Designing a minibinder against a thioesterase domain-containing protein

A tyrosine at the start of a short helix, beside a run of β-strand, was the landmark of this site on a thioesterase domain-containing protein. The binder was an 83-residue miniprotein. Every structure and binding outcome here was predicted by computer, and none was measured.

The target sequence: MIHTVHTVRVRYGETDPMKYVYYGNYAEYFEVARVELFRSIGIAYDEIENRGIWLLVSEYHTKYLKPARYDEVLEIHTFIKKLPDGVRIIFDYEIYNPKGEKITEASTTLFFLNAKTGRIMPCSDFLLDLMKPYF

The starting binder: GKSRFELIAEAYRQLSKLVQALAADLDASVEETVKVDGDTIEVRFTFDKPIPPLRAEVTVGNVTAELSGENKVIRLRIREKKQ

Modelled complex:
Amino acid sequence: MIHTVHTVRVRYGETDPMKYVYYGNYAEYFEVARVELFRSIGIAYDEIENRGIWLLVSEYHTKYLKPARYDEVLEIHTFIKKLPDGVRIIFDYEIYNPKGEKITEASTTLFFLNAKTGRIMPCSDFLLDLMKPYF
Amino acid sequence: GKSRFELIAEAYRQLSKLVQALAADLDASVEETVKVDGDTIEVRFTFDKPIPPLRAEVTVGNVTAELSGENKVIRLRIREKKQ
Repeated sequence: MIHTVHTVRVRYGETDPMKYVYYGNYAEYFEVARVELFRSIGIAYDEIENRGIWLLVSEYHTKYLKPARYDEVLEIHTFIKKLPDGVRIIFDYEIYNPKGEKITEASTTLFFLNAKTGRIMPCSDFLLDLMKPYF
Repeated sequence: GKSRFELIAEAYRQLSKLVQALAADLDASVEETVKVDGDTIEVRFTFDKPIPPLRAEVTVGNVTAELSGENKVIRLRIREKKQ
């Protein structure tokens, strides 16, 4: 499987008046996490888009176990557990706080879109070849 | 006037804030599911504790947002009715 780890420091603008991260901001953390995962296997996210491959979210699952607070450094683990076998790709996420506690579990399902035609397409051989060494 | 995407995002943001505040008051964990299916977006928040009942509905143009909550589940359903 592909497994990457990155960290983010919670910024003031991401938090509510009680200094907790808004649930709506977690999606941005996961978007960054996907970008970092692709970078870790050798491709910048904008290069994927330049090749005419767009990834669009169709499904999002998140379990909020414990809050994250302003100025905490969060450790975000991102996984692709299965090689894409069609038009979809699934990312899994785990977030840990500075105490080492898991505070969030999540997954996103995205589908591949051909940017020129607007049609759903299977995962390109280019992306599959980048991912295959990890499976 | 706001676009369909901006209206949907605002409704989701306001619901997320409500759910998060309720989870803090109840000391509860929350599971969120979002599914996009054509012209319909469904958001579900499931708590590990019972919640107060609630209902709301709003329509702006062709877009309807329905909110319901009972037992442990809050649901937001947003759909666009074509003319």

That tyrosine was the target's Y23. The binder's first helix lay against it and its neighbors, while the binder's first strand paired with the target's strand from S58 to Y64. Each variant was made from the running best and compared with it, and all substitutions were in the binder.

We began with R13F+V36I. Helix residue R13 had no steady target contact, and strand residue V36 shared a backbone hydrogen bond with target S58. The pair was predicted to improve binding and became the running best. F13 rested against target G24, and I36 kept the backbone bond. Glycine leaves room for a ring to lie close, which may have helped, although either substitution could have been responsible.

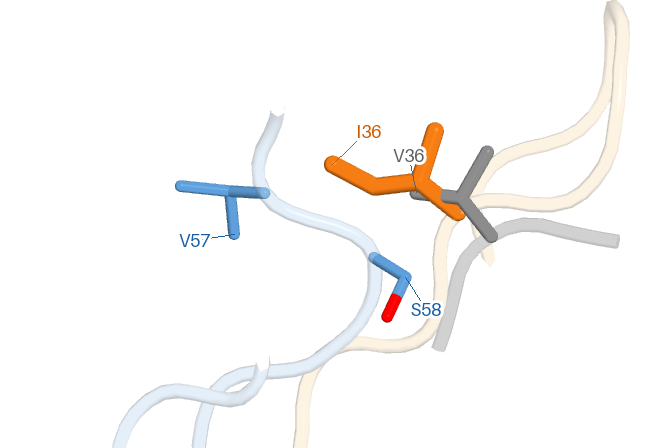
V36I beside target V57 and S58, with the old side chain in gray, the new one in orange and target residues in blue. Throughout, dashed lines are the polar contacts of just the one model drawn; the discussion ignores those that don't recur across predictions.

In Q20D+S29I, helix residue Q20 had hydrogen-bonded to the backbone of target V21 and Y23 and lain against Y22 and Y23, while loop residue S29 had grazed target Y64 and L65. On this prediction, binding would be weaker. I29 reached target K63, but D20 kept only the contact with Y23. Aspartate is shorter and lacks an amide donor, which probably cost the hydrogen bonds.

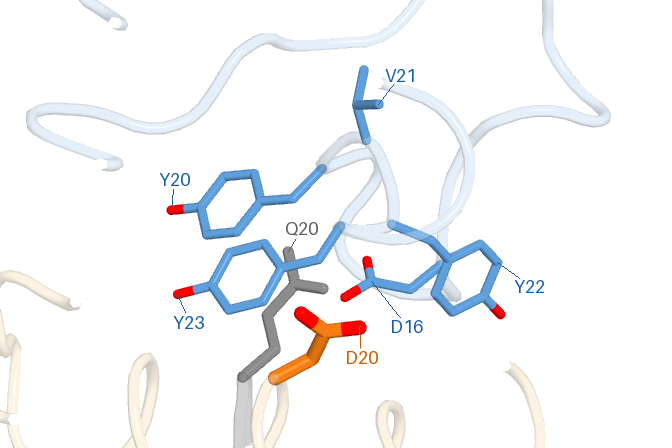
Q20D with target D16 and Y20 through Y23.

K17G+K35Y replaced a helix lysine touching target Y22 and a strand lysine touching target E59. When it was modeled, the complex was destabilized. Y35 still met E59, but G17 lost Y22. Glycine also tends to loosen helices, and a positive charge near E59 was gone, so both changes were suspect.

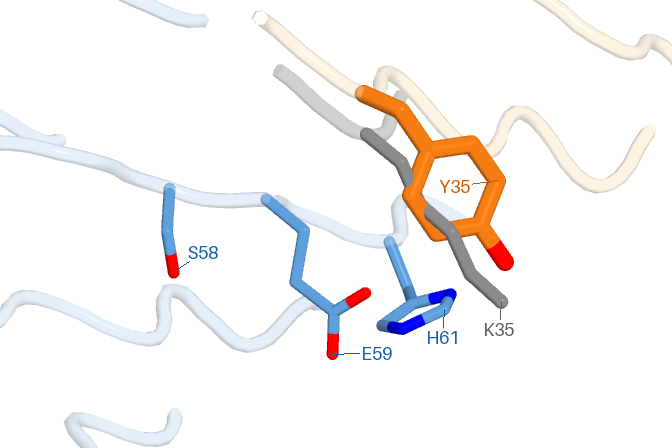
K35Y with target S58, E59 and H61.

Y12N+S16D changed the helix where Y12 covered target G24 and S16 brushed Y23 and G24. For predicted binding, it was detrimental. D16 contacted Y23 and hydrogen-bonded to the G24 backbone, but both N12 and the binder's F13 lost G24. The new bond apparently did not repay the loss of aromatic cover.

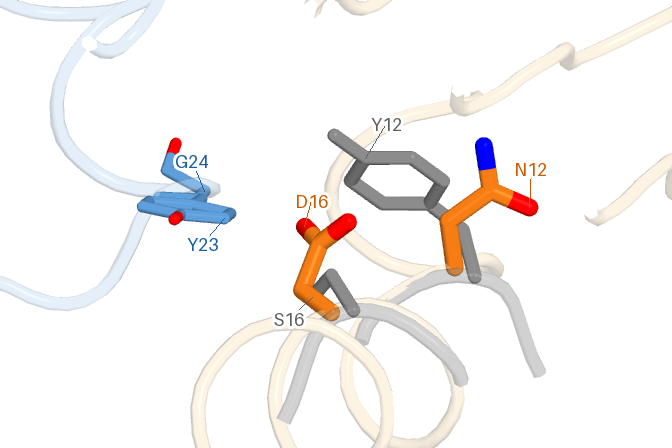
S16D and Y12N with target Y23 and G24.

Next came E32T+F45I. E32 paired with the backbone of target T62 and both hydrogen-bonded to and leaned on Y64, while F45, on the second strand, skimmed target Y23. In terms of modeled binding, this was a step backward. T32 kept only the backbone pairing, and I45 had no steady contact. The shorter side chains seemed unable to reach the tyrosines.

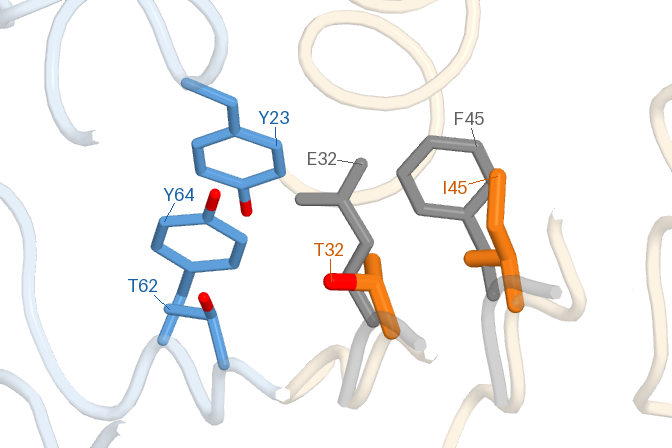
E32T and F45I with target Y23, T62 and Y64.

S16L+E31Q altered the serine near target Y23 and G24, and a strand glutamate lying against target K63. It was predicted to impair binding severely. The model could not place the binder reliably, leaving no contacts to interpret. Crowding at position 16 and the lost charge near K63 were both possibilities.

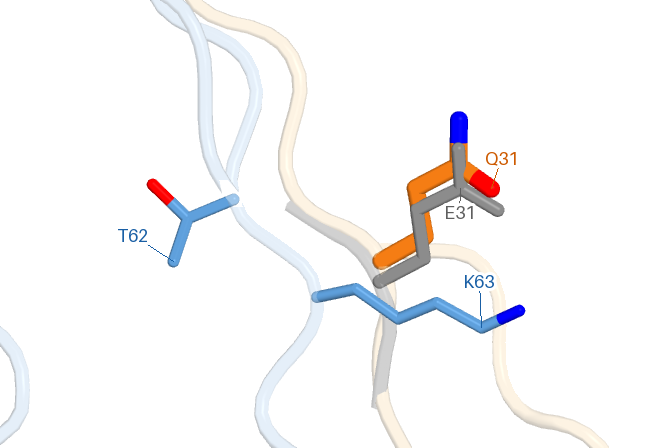
E31Q with target T62 and K63.

S16V+A23V enlarged two small helix residues, each only lightly in touch with target Y23. Binding was expected to weaken. V16 settled against Y23, while the binder's V23 remained marginal. The contacts did not explain the decline, though valine is a poor helix former.

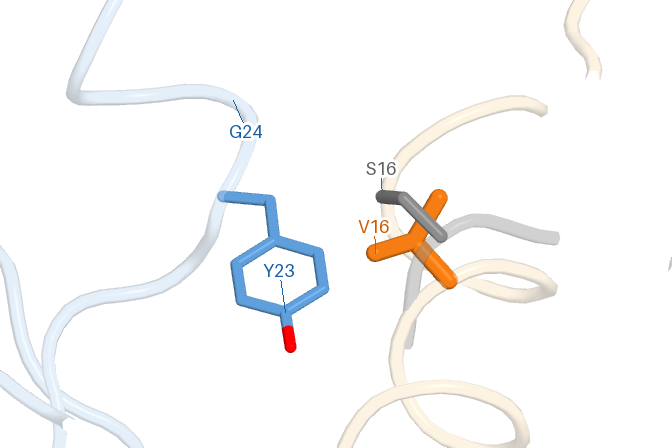
S16V with target Y23 and G24.

A23H+F45W also changed two residues at the fringe of target Y23. The modeled complex was less stable. H23 hydrogen-bonded to that tyrosine and W45 pressed against it, while the binder's V30 lost touch with it. The larger groups may have disturbed the fit despite adding contacts.

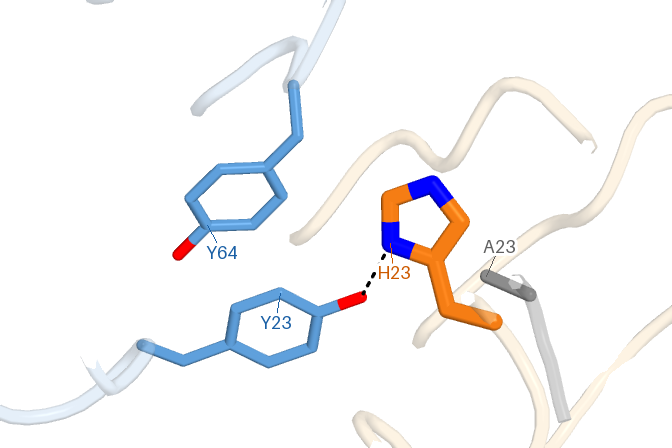
A23H with target Y23 and Y64.

S29I+A65G returned to the loop serine near target Y64 and L65, and changed a fourth-strand alanine with no steady target contact. It was beneficial for predicted binding and became the running best. I29 lay across target K63 and L65, while G65 stayed off the interface. The binder's E31 gained a salt bridge to K63, and F45 closed on target Y23. Isoleucine plausibly suited the nonpolar stretch of the lysine and the nearby leucine, suggesting that Q20D had caused the earlier loss, though an indirect effect of A65G remained possible.

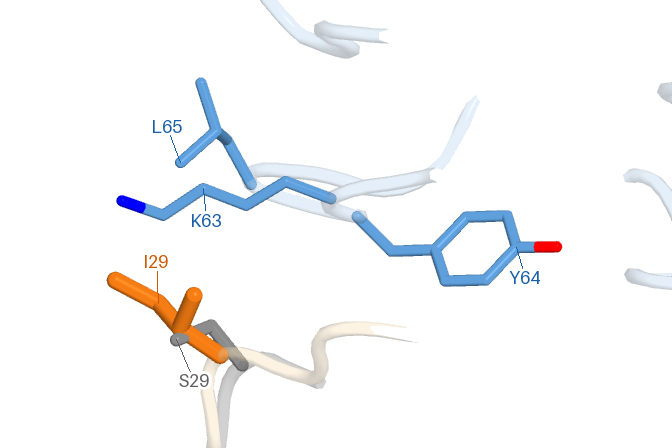
S29I with target K63, Y64 and L65.

Q20I+I29V changed the glutamine bonded to the backbone of target V21 and Y23, and the isoleucine on target K63 and L65. In computed binding, it fell far behind the running best. V29 kept both contacts, whereas I20 only touched Y23. The missing hydrogen bonds were the likelier cause.

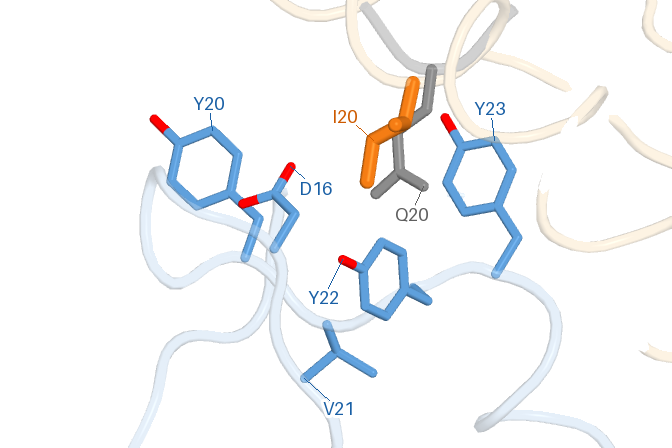
Q20I with target D16 and Y20 through Y23.

Q20L+V30W replaced the same glutamine and a strand valine paired with the backbone of target Y64. It was predicted to harm binding greatly, and no dependable binding arrangement emerged. Leucine could not supply the side-chain hydrogen bonds, and tryptophan may have been too bulky.

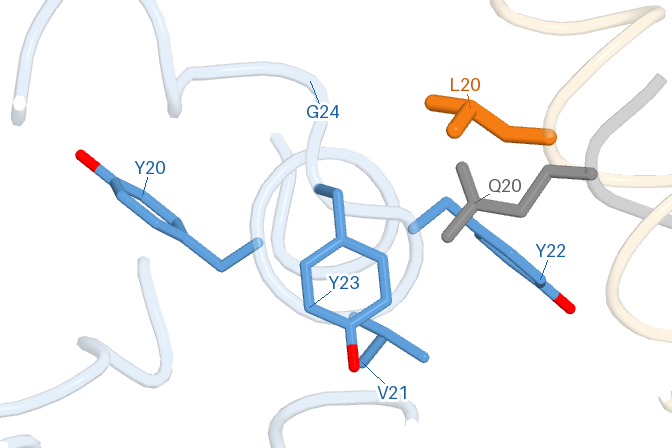
Q20L with target Y20 through G24.

Y12F+Q20E removed the hydroxyl from the ring over target G24 and turned the backbone-binding amide of Q20 into an acid. On this prediction, binding would be much weaker. The binder's placement was again uncertain. Glutamate has glutamine's length, but when charged it cannot donate a hydrogen bond, which may have mattered more than shape.

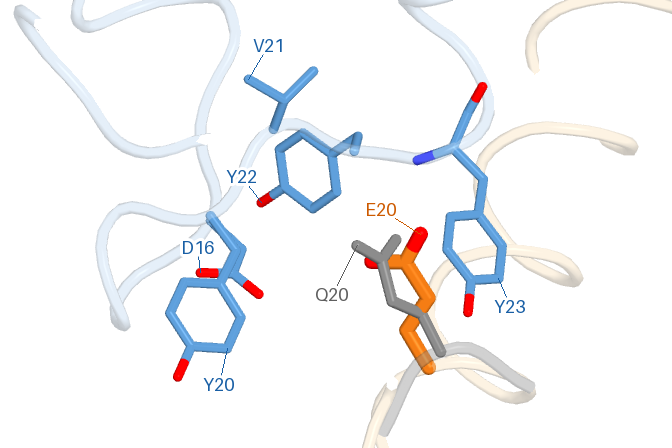
Q20E, with the variant laid onto the earlier design's pose, beside target D16 and Y20 through Y23.

In F13K+Q20N, F13 had been touching target Y22, G24 and N25, and Q20 still held the backbone of target V21 and Y23. The modeled complex was strongly destabilized. K13 hydrogen-bonded to N25 but gave up the ring's packing. N20 kept its contacts with Y22 and Y23 and the bond to Y23, but missed V21. Even an amide, it seemed, needed glutamine's reach, although losing F13 could also have explained the drop.

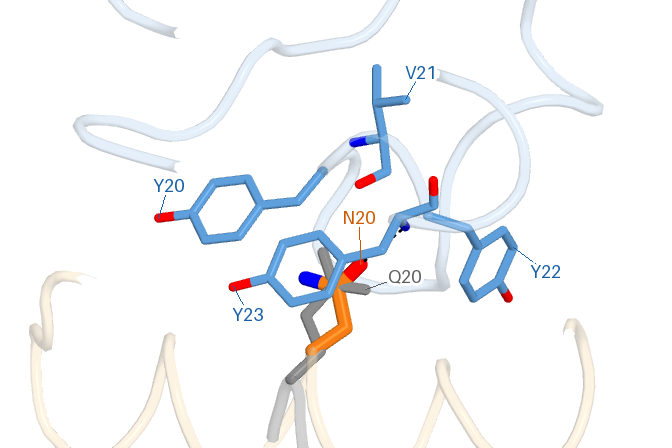
Q20N with target Y20 through Y23.

T33I+V34L changed the middle of the first strand. T33 touched and hydrogen-bonded to target H61, and V34 met target Y60 through both backbone pairing and packing. For predicted binding, it was highly beneficial and became the running best. I33 lay against H61, and L34 kept both interactions with Y60. The binder's E31 left target K63 and took up a hydrogen bond to H61. Larger nonpolar side chains probably covered these rings better, with E31 replacing the threonine's bond.

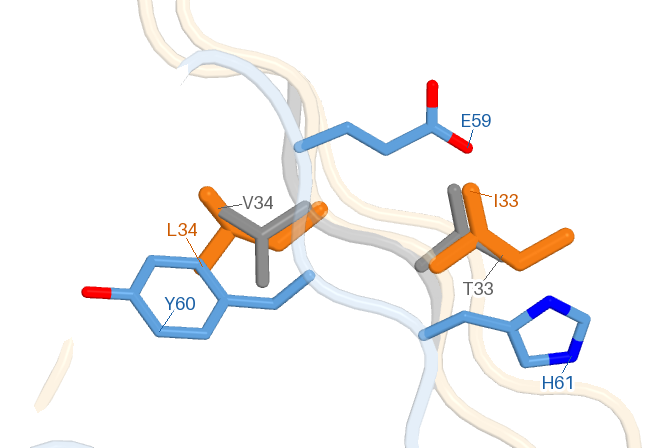
V34L and T33I with target E59, Y60 and H61.

A23Q+L34V changed the alanine at the edge of target Y23 and restored valine opposite target Y60. In modeled binding, it lost ground. Q23 hydrogen-bonded to target Y23 and the backbone of Y64, and V34 made the same kinds of contact as leucine. Leucine may have filled the space better, or glutamine may have fitted poorly; the contacts did not settle it.

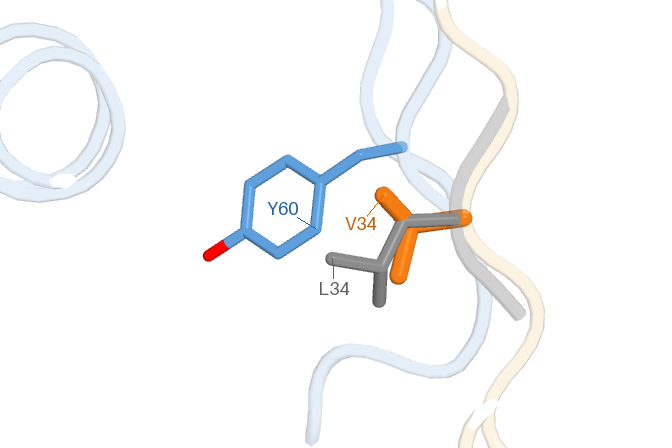
L34V with target Y60.

V30W+E32N replaced two strand residues that lay against target Y64 and paired with the target backbone at Y64 and T62, respectively. It was predicted to impair binding sharply, with no trustworthy complex to examine. Both variants containing W30 ended this way, hinting at limited room, but neither tested it alone.

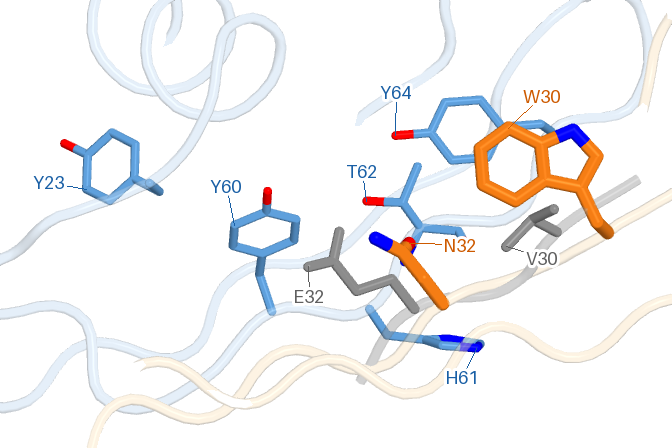
E32N and V30W with target Y23, Y60, H61, T62 and Y64.

A23S+F45Y added hydroxyls to the alanine near target Y23 and the phenylalanine resting against it. Binding was expected to be far weaker, and the model found no convincing placement. Polar groups may have been costly to bury there, though that was only an inference.

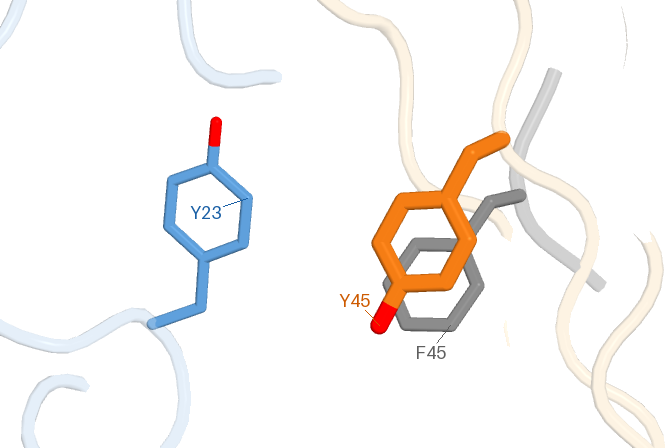
F45Y with target Y23.

The overall best design carried R13F+S29I+T33I+V34L+V36I+A65G. It had a confidently modeled interface and was predicted to bind far better than the start.

Its sequence: GKSRFELIAEAYFQLSKLVQALAADLDAIVEEILKIDGDTIEVRFTFDKPIPPLRAEVTVGNVTGELSGENKVIRLRIREKKQ

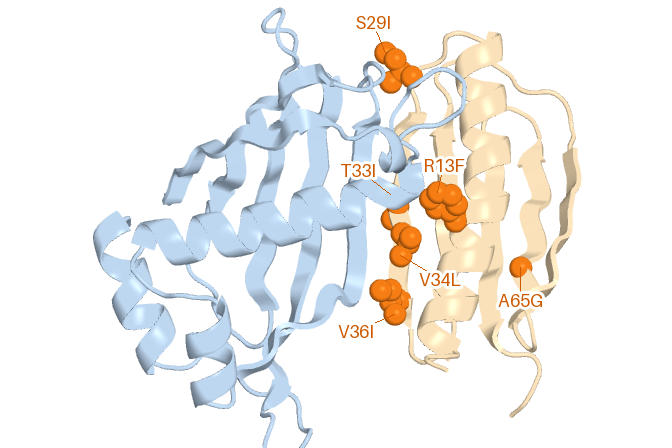
The whole final complex, with the target in pale blue, the binder in pale orange and side chains that differ from the start as orange spheres.

So what did this target want? The predictions favored a binder strand whose positions 30, 32, 34 and 36 paired with the backbone of target Y64, T62, Y60 and S58. Along it, they favored nonpolar I33 and L34 against target H61 and Y60, with I29 over K63 and L65, a modest V30, and I36 at the far end. The binder's E31 and E32 supplied hydrogen bonds to target H61 and Y64, and K35 lay beside E59.

On the helix, the predictions favored aromatic Y12 and F13 over target G24, K17 against target Y22, and above all Q20, whose long, neutral amide reached the backbone of target V21 and Y23. Around target Y23, they preferred small S16 and A23 with the plain ring of F45. Since substitutions came in pairs, these individual preferences remained inferences. The changes to avoid, on these predictions, were replacing Q20, putting tryptophan at position 30, shortening E32, and adding bulk or polar groups around target Y23, where extra contacts repeatedly came with weaker modeled binding.